# Substitutions in a minibinder against Nocardia RNA polymerase subunit beta

The target is DNA-directed RNA polymerase subunit beta from Nocardia, possibly just one domain of it.

Target sequence: MSIDCAAYGIQQTPGRETHFSATRSAASTRYVGTYRSDHGLPAEIDPATGRVAIRAGAIVGFMVPAALGARLRAALERAGEGGGPILAHTRSQTWTFLAQRDSSTDDITARTRRWWRARVSVLTANALIGLPCAGTIDAGRRVWIVAPHSCLRPATSTVIAALDEILSEGMAQ

Starting binder sequence: GPLSDAEYEEKLDELYELFEEVMDADPSVEVKETFQRLFGDFFRVYEENTAFTAEIQLELLEELREIARAA

All structures and outcomes here are computed predictions, with no experimental confirmation.

1. Tyr16→Gln replaces a ring on the binder's first helix that lies against target Trp116 and Arg119. The thing to know about this substitution is that it weakens the predicted interaction, so the starting sequence remains the working design. The variant cannot be placed reliably on the target, but glutamine is probably a poor stand-in for a broad aromatic face.

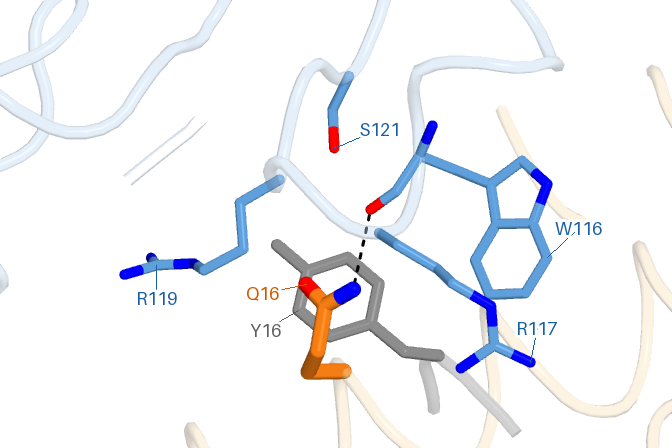
Tyr16→Gln near target Trp116 and Arg119, with the old side chain gray, the new one orange and target residues blue. Dashes in these pictures mark polar contacts in a single prediction; the text goes by what most predictions agree on, which may be fewer bonds.

2. Asn49→Glu changes a loop residue that touches and hydrogen-bonds to target Arg91. The variant is predicted to perform like the working design and is not kept. Glutamate forms salt bridges with target Arg91 and Arg141, a gain perhaps offset by contacts lost at binder Met23, Gln36 and Arg44.

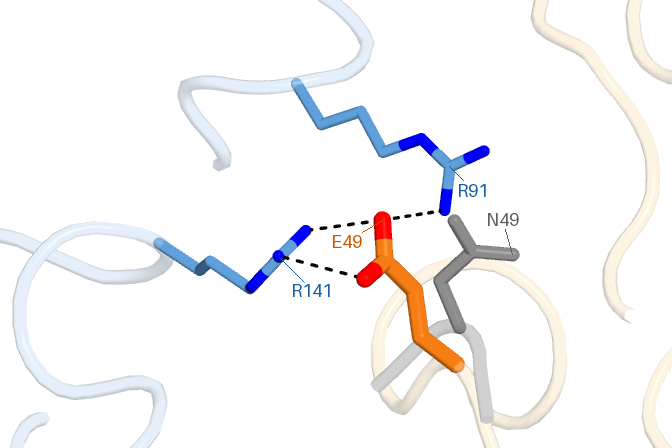
Asn49→Glu with target Arg91 and Arg141.

3. Phe43→Val shrinks a second-helix residue that rests on target Met63 and Ser92. Predicted binding is greatly improved, and this becomes the working design. Valine keeps the Met63 contact, while binder Phe35 reaches target Trp116 and binder Glu20 pairs with target Arg113. The ring may have been too bulky to let both helices settle.

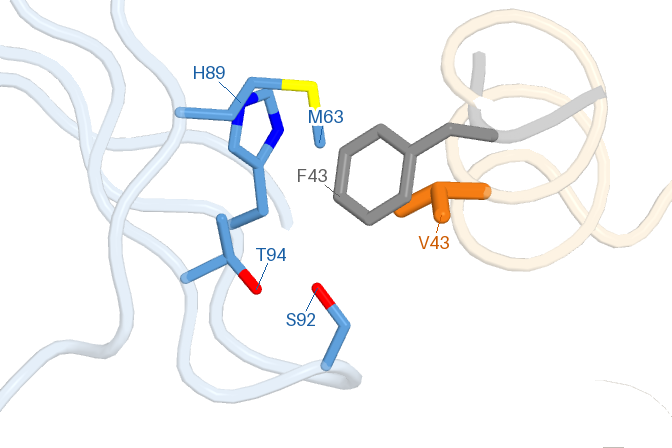
Phe43→Val with target Met63, His89, Ser92 and Thr94.

4. Met23→Ser + Arg44→Lys alters a methionine touching target Arg113 and an arginine that pairs with target Asp46 and leans on Leu128. The variant is expected to rank far below the working design and is dropped. No trustworthy pose emerges. Serine's short reach or the loss of arginine's guanidinium group could be responsible, but the trial cannot separate them.

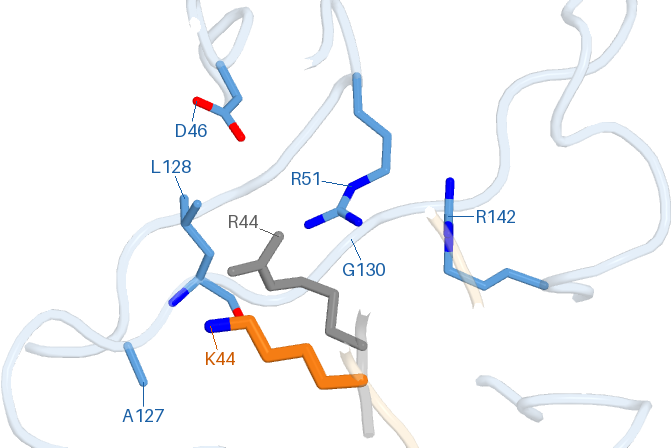
Arg44→Lys with target Asp46, Arg51 and Leu128.

5. Phe39→Ala removes a second-helix ring seated against target Trp116 and Ser121. All told, the variant is predicted to bind far more weakly, so phenylalanine stays. The modelled complex is too uncertain to read, though a methyl group presumably cannot cover the tryptophan as a ring does.

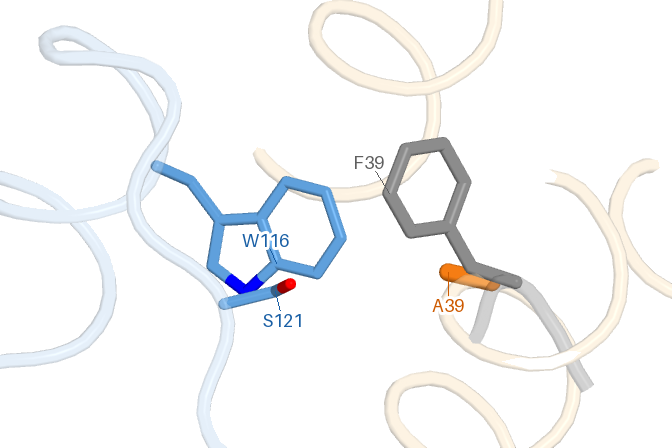
Phe39→Ala with target Trp116 and Ser121.

6. Asp41→Val + Glu47→His changes two second-helix acids. The first grazes target Leu128, while the second touches target His89 and hydrogen-bonds to Arg91 and Ser92. Computed binding is sharply diminished, and the pair is discarded. There is no dependable pose to inspect. Removing two negative charges beside an arginine-rich surface may be costly, but neither substitution can be blamed alone.

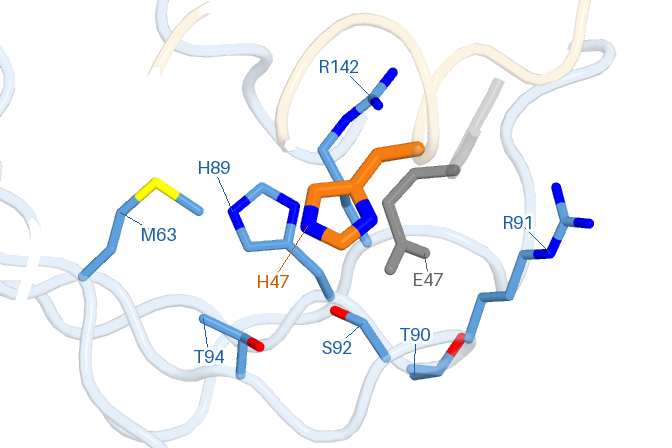
Glu47→His with target His89, Arg91, Ser92 and Arg142.

7. Phe39→Tyr adds a hydroxyl to the ring against target Trp116 and Ser121. This leaves the predicted interaction essentially alone, and the working design stands. Tyrosine makes the same contacts, which together with the alanine result suggests that the ring is what matters.

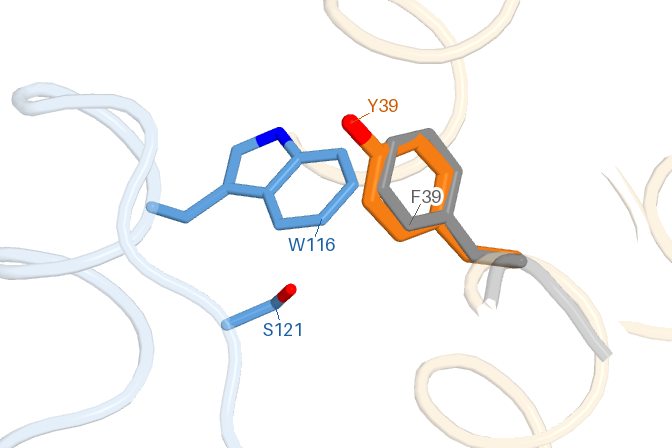
Phe39→Tyr with target Trp116 and Ser121.

8. Tyr16→Phe takes the hydroxyl off the ring lying against target Trp116 and Arg119. The variant is predicted to underperform the working design by a wide margin and is dropped. Phenylalanine touches both residues, but the hydrogen bond from this position's backbone to Trp116 disappears. The hydroxyl may help position the residue, although the contacts do not explain so large a loss.

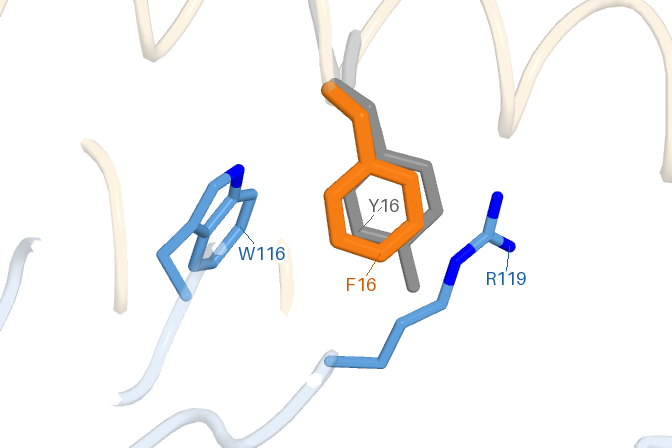
Tyr16→Phe with target Trp116 and Arg119.

9. Asp5→Asn + Phe19→Gly changes two first-helix residues, one forming a salt bridge with target Arg91 and the other resting on target Thr112 and Trp116. Modelled binding is improved, and both are carried forward. Neither new residue makes much contact, but binder Met23 now reaches Thr112 and Trp116, and binder Tyr8 meets target Ser92. Removing the ring may make room for methionine, though neither substitution is tested alone.

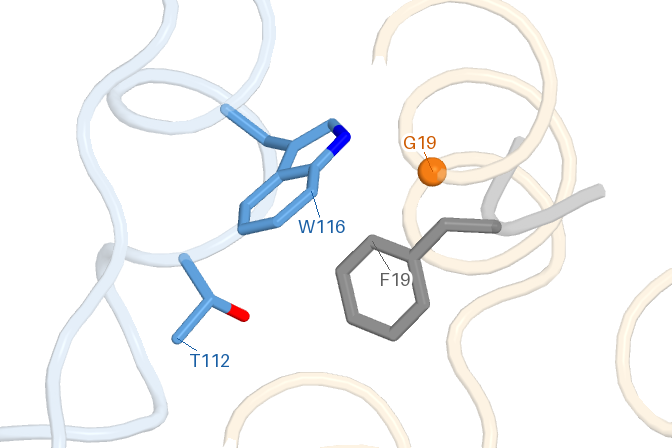
Phe19→Gly with target Thr112 and Trp116.

10. Leu15→Met + Arg44→Tyr replaces a leucine that skims target Trp116 and the arginine paired with target Asp46. The prediction puts this variant below the working design, so it is set aside. Methionine stays peripheral, while tyrosine hydrogen-bonds to target Asp46 and Thr49 and spreads across their neighbors. The broader contact may not repay the lost salt bridge, though the methionine could also contribute.

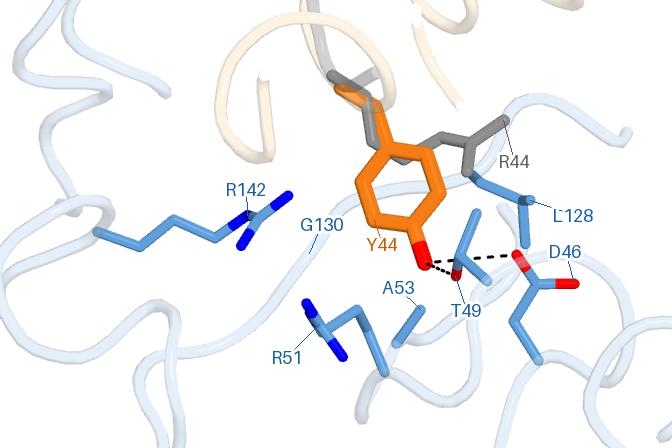
Arg44→Tyr with target Asp46, Thr49, Arg51 and Leu128.

11. Met23→Gln puts an amide where methionine nestles among target Thr112, Arg113 and Trp116. Overall, the variant is expected to bind more weakly and is not kept. Glutamine touches the same residues and adds a hydrogen bond to Thr112, but binder Asp24, Lys32 and Glu33 lose polar contacts. The site seems to prefer a nonpolar chain, which is cheaper to remove from water.

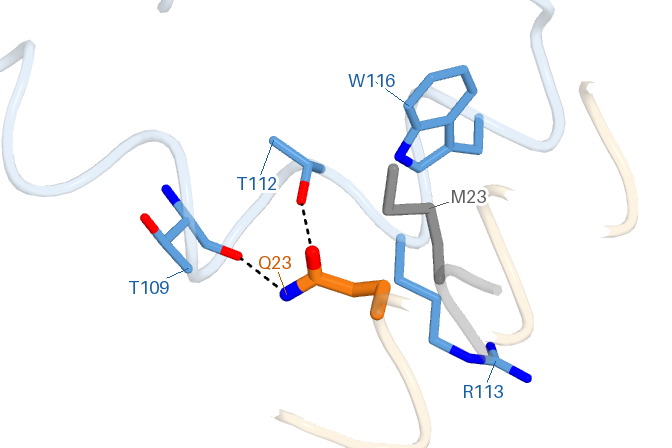
Met23→Gln with target Thr112, Arg113 and Trp116.

12. Glu47→Ala trims the acid that touches target His89 and hydrogen-bonds to Ser92 and the backbone of Arg91. Predicted binding is preserved, and the working design is unchanged. Those contacts vanish, leaving a hydrogen bond from alanine's backbone to target Arg141. The glutamate's bonds apparently bring little net benefit.

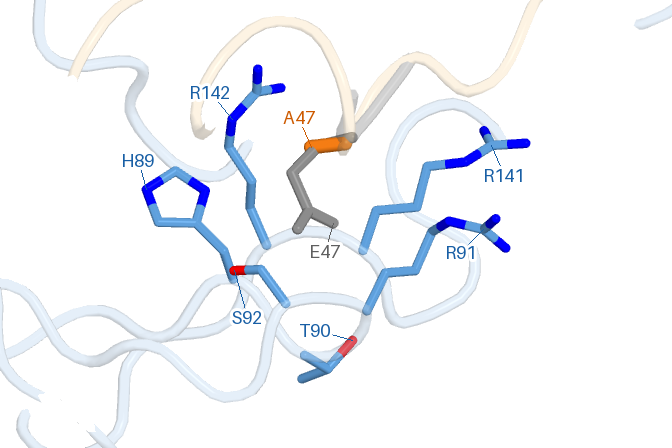
Glu47→Ala with target His89, Arg91, Ser92 and Arg141.

13. Glu47→Asp shortens the same acid beside target His89, Arg91 and Ser92. It makes little difference to the computed interaction, so glutamate stays. Aspartate hydrogen-bonds to each of them, yet alanine fares about as well, pointing to a tolerant position.

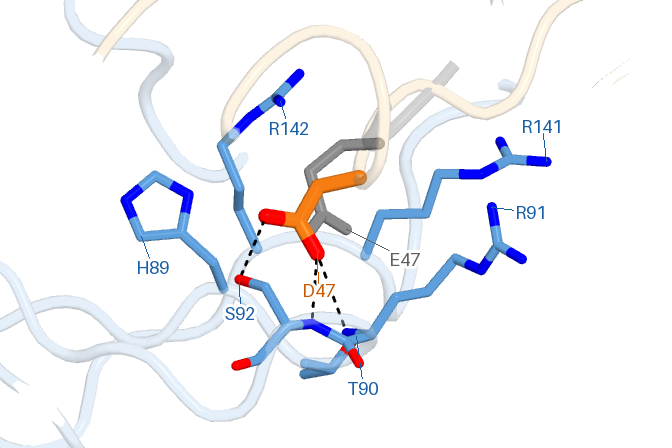
Glu47→Asp with target His89, Arg91 and Ser92.

14. Asp24→Ser replaces a first-helix acid that bridges target Arg113 and Arg117. The variant is predicted to match the working design and is not adopted. Serine only brushes Arg113. The salt bridges may be worth little because water competes for the charges, as is common on protein surfaces.

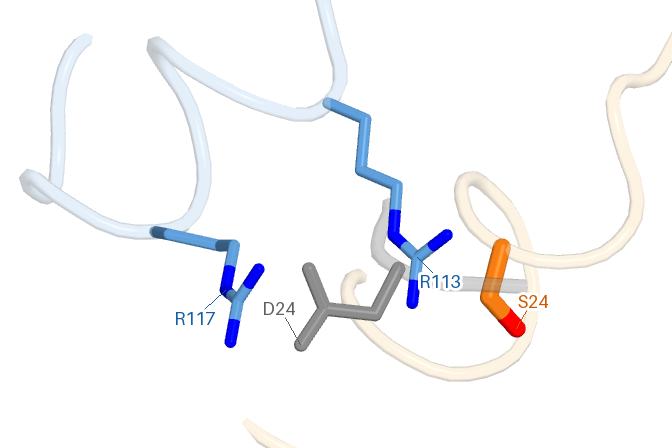
Asp24→Ser with target Arg113 and Arg117.

15. Met23→Gln + Asn49→Leu changes the methionine against target Thr112, Arg113 and Trp116, and the loop residue touching target Arg91. Predicted binding is severely impaired, and neither is kept. Glutamine hydrogen-bonds to target Thr109 and Thr112 but leaves Trp116, while leucine lies against target Arg91 and Arg141. Glutamine alone is already unfavorable, and the steeper fall suggests that leucine adds a cost in this combination.

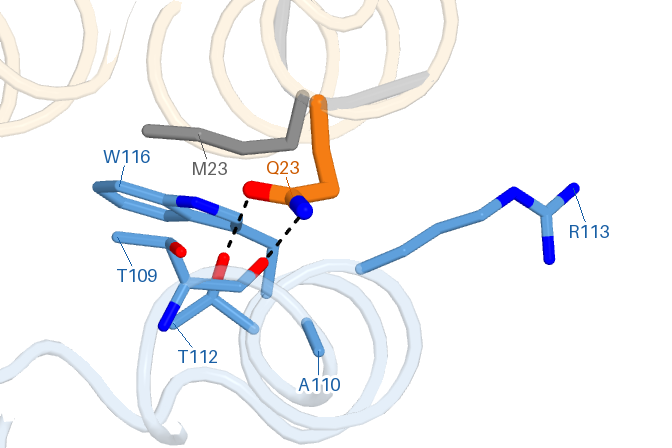
Met23→Gln with target Thr109, Thr112, Arg113 and Trp116, the old binder overlaid on the new pose.

16. Gln36→Lys alters a second-helix residue that touches target Trp116 and Val122 and hydrogen-bonds to the latter's backbone. The variant is expected to rank alongside the working design, which stays as it is. Lysine keeps that hydrogen bond but loses the packing, suggesting that the packing is dispensable.

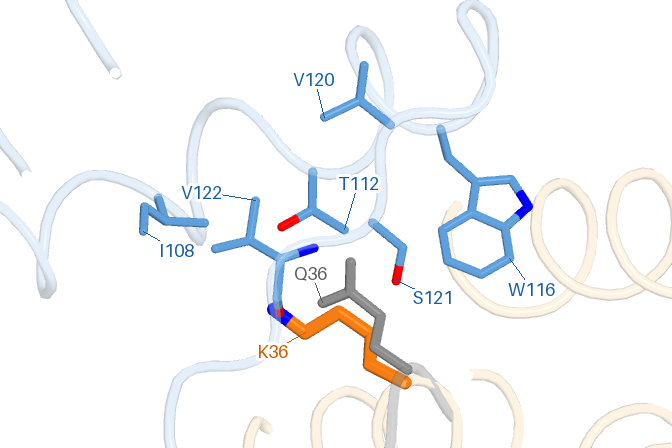
Gln36→Lys with target Trp116 and Val122.

17. Glu33→Leu replaces a second-helix acid that hydrogen-bonds to target Thr124 and touches Ala125. On balance, the variant is predicted to bind no differently and is not retained. Leucine rests on target Thr109, Thr124 and Ala125, plausibly trading a hydrogen bond for nonpolar contact of similar value.

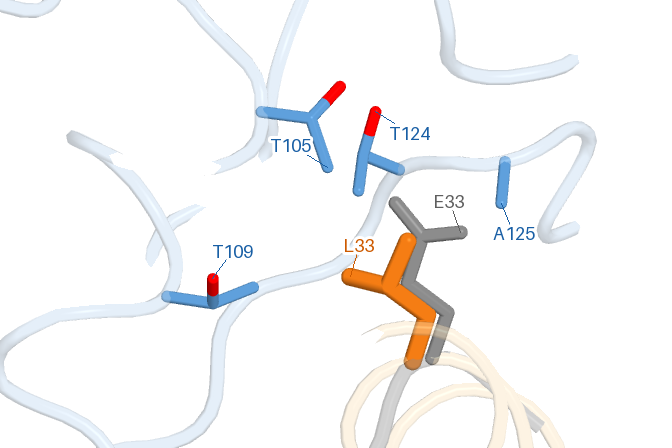
Glu33→Leu with target Thr109, Thr124 and Ala125.

18. Tyr46→Gly removes a ring near the end of the second helix that lies along target Arg91. Computed binding is enhanced, and the substitution is kept. The backbone hydrogen bond to Arg91 survives, and binder Leu3, Asn5 and Tyr8 now engage that arginine too. Removing the ring probably gives the binder's N-terminal end access to it.

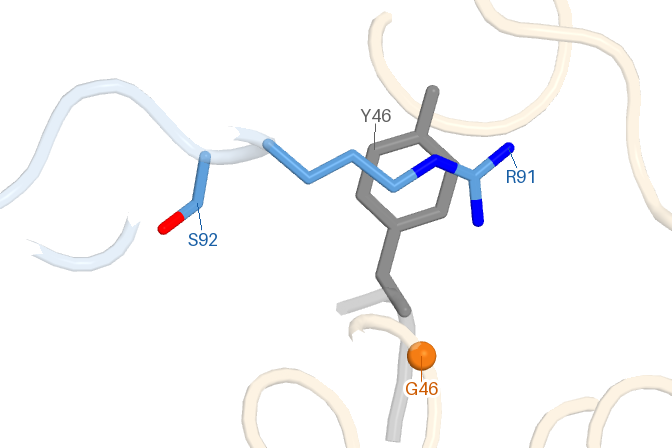
Tyr46→Gly with target Arg91 and Ser92.

The best design overall carries Asp5→Asn + Phe19→Gly + Phe43→Val + Tyr46→Gly. Its interface is modelled with confidence, and it is predicted to bind far better than the start.

Final sequence: GPLSNAEYEEKLDELYELGEEVMDADPSVEVKETFQRLFGDFVRVGEENTAFTAEIQLELLEELREIARAA

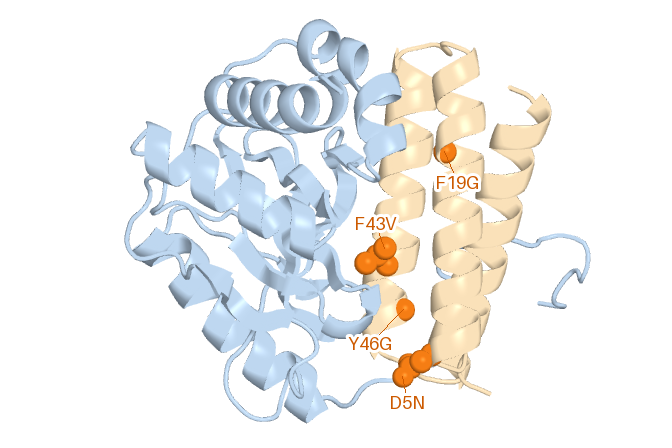
The final complex, with the target pale blue, the binder pale orange and the side chains that differ from the start as orange spheres.

The predictions favor a binder that surrounds target Trp116 with tyrosine at binder position 16, phenylalanine or tyrosine at 39, and nonpolar methionine at 23. They also favor small residues where bulk seems to obstruct: valine at 43 against target Met63, glycine at 46 beside target Arg91, and glycine at 19, tested only together with asparagine at 5. Arginine at 44, paired with target Asp46, is the safer choice, although it is only ever replaced in double substitutions.

Binder positions 24, 33, 36 and 47 tolerate the single substitutions tried, and 49 accepts glutamate. The predictions argue against stripping the ring from 39, replacing binder Tyr16 even with phenylalanine, or making 23 polar. Extra contacts alone are a poor guide here, since every predicted gain comes with the removal of a bulky ring and new contacts from residues already in the binder.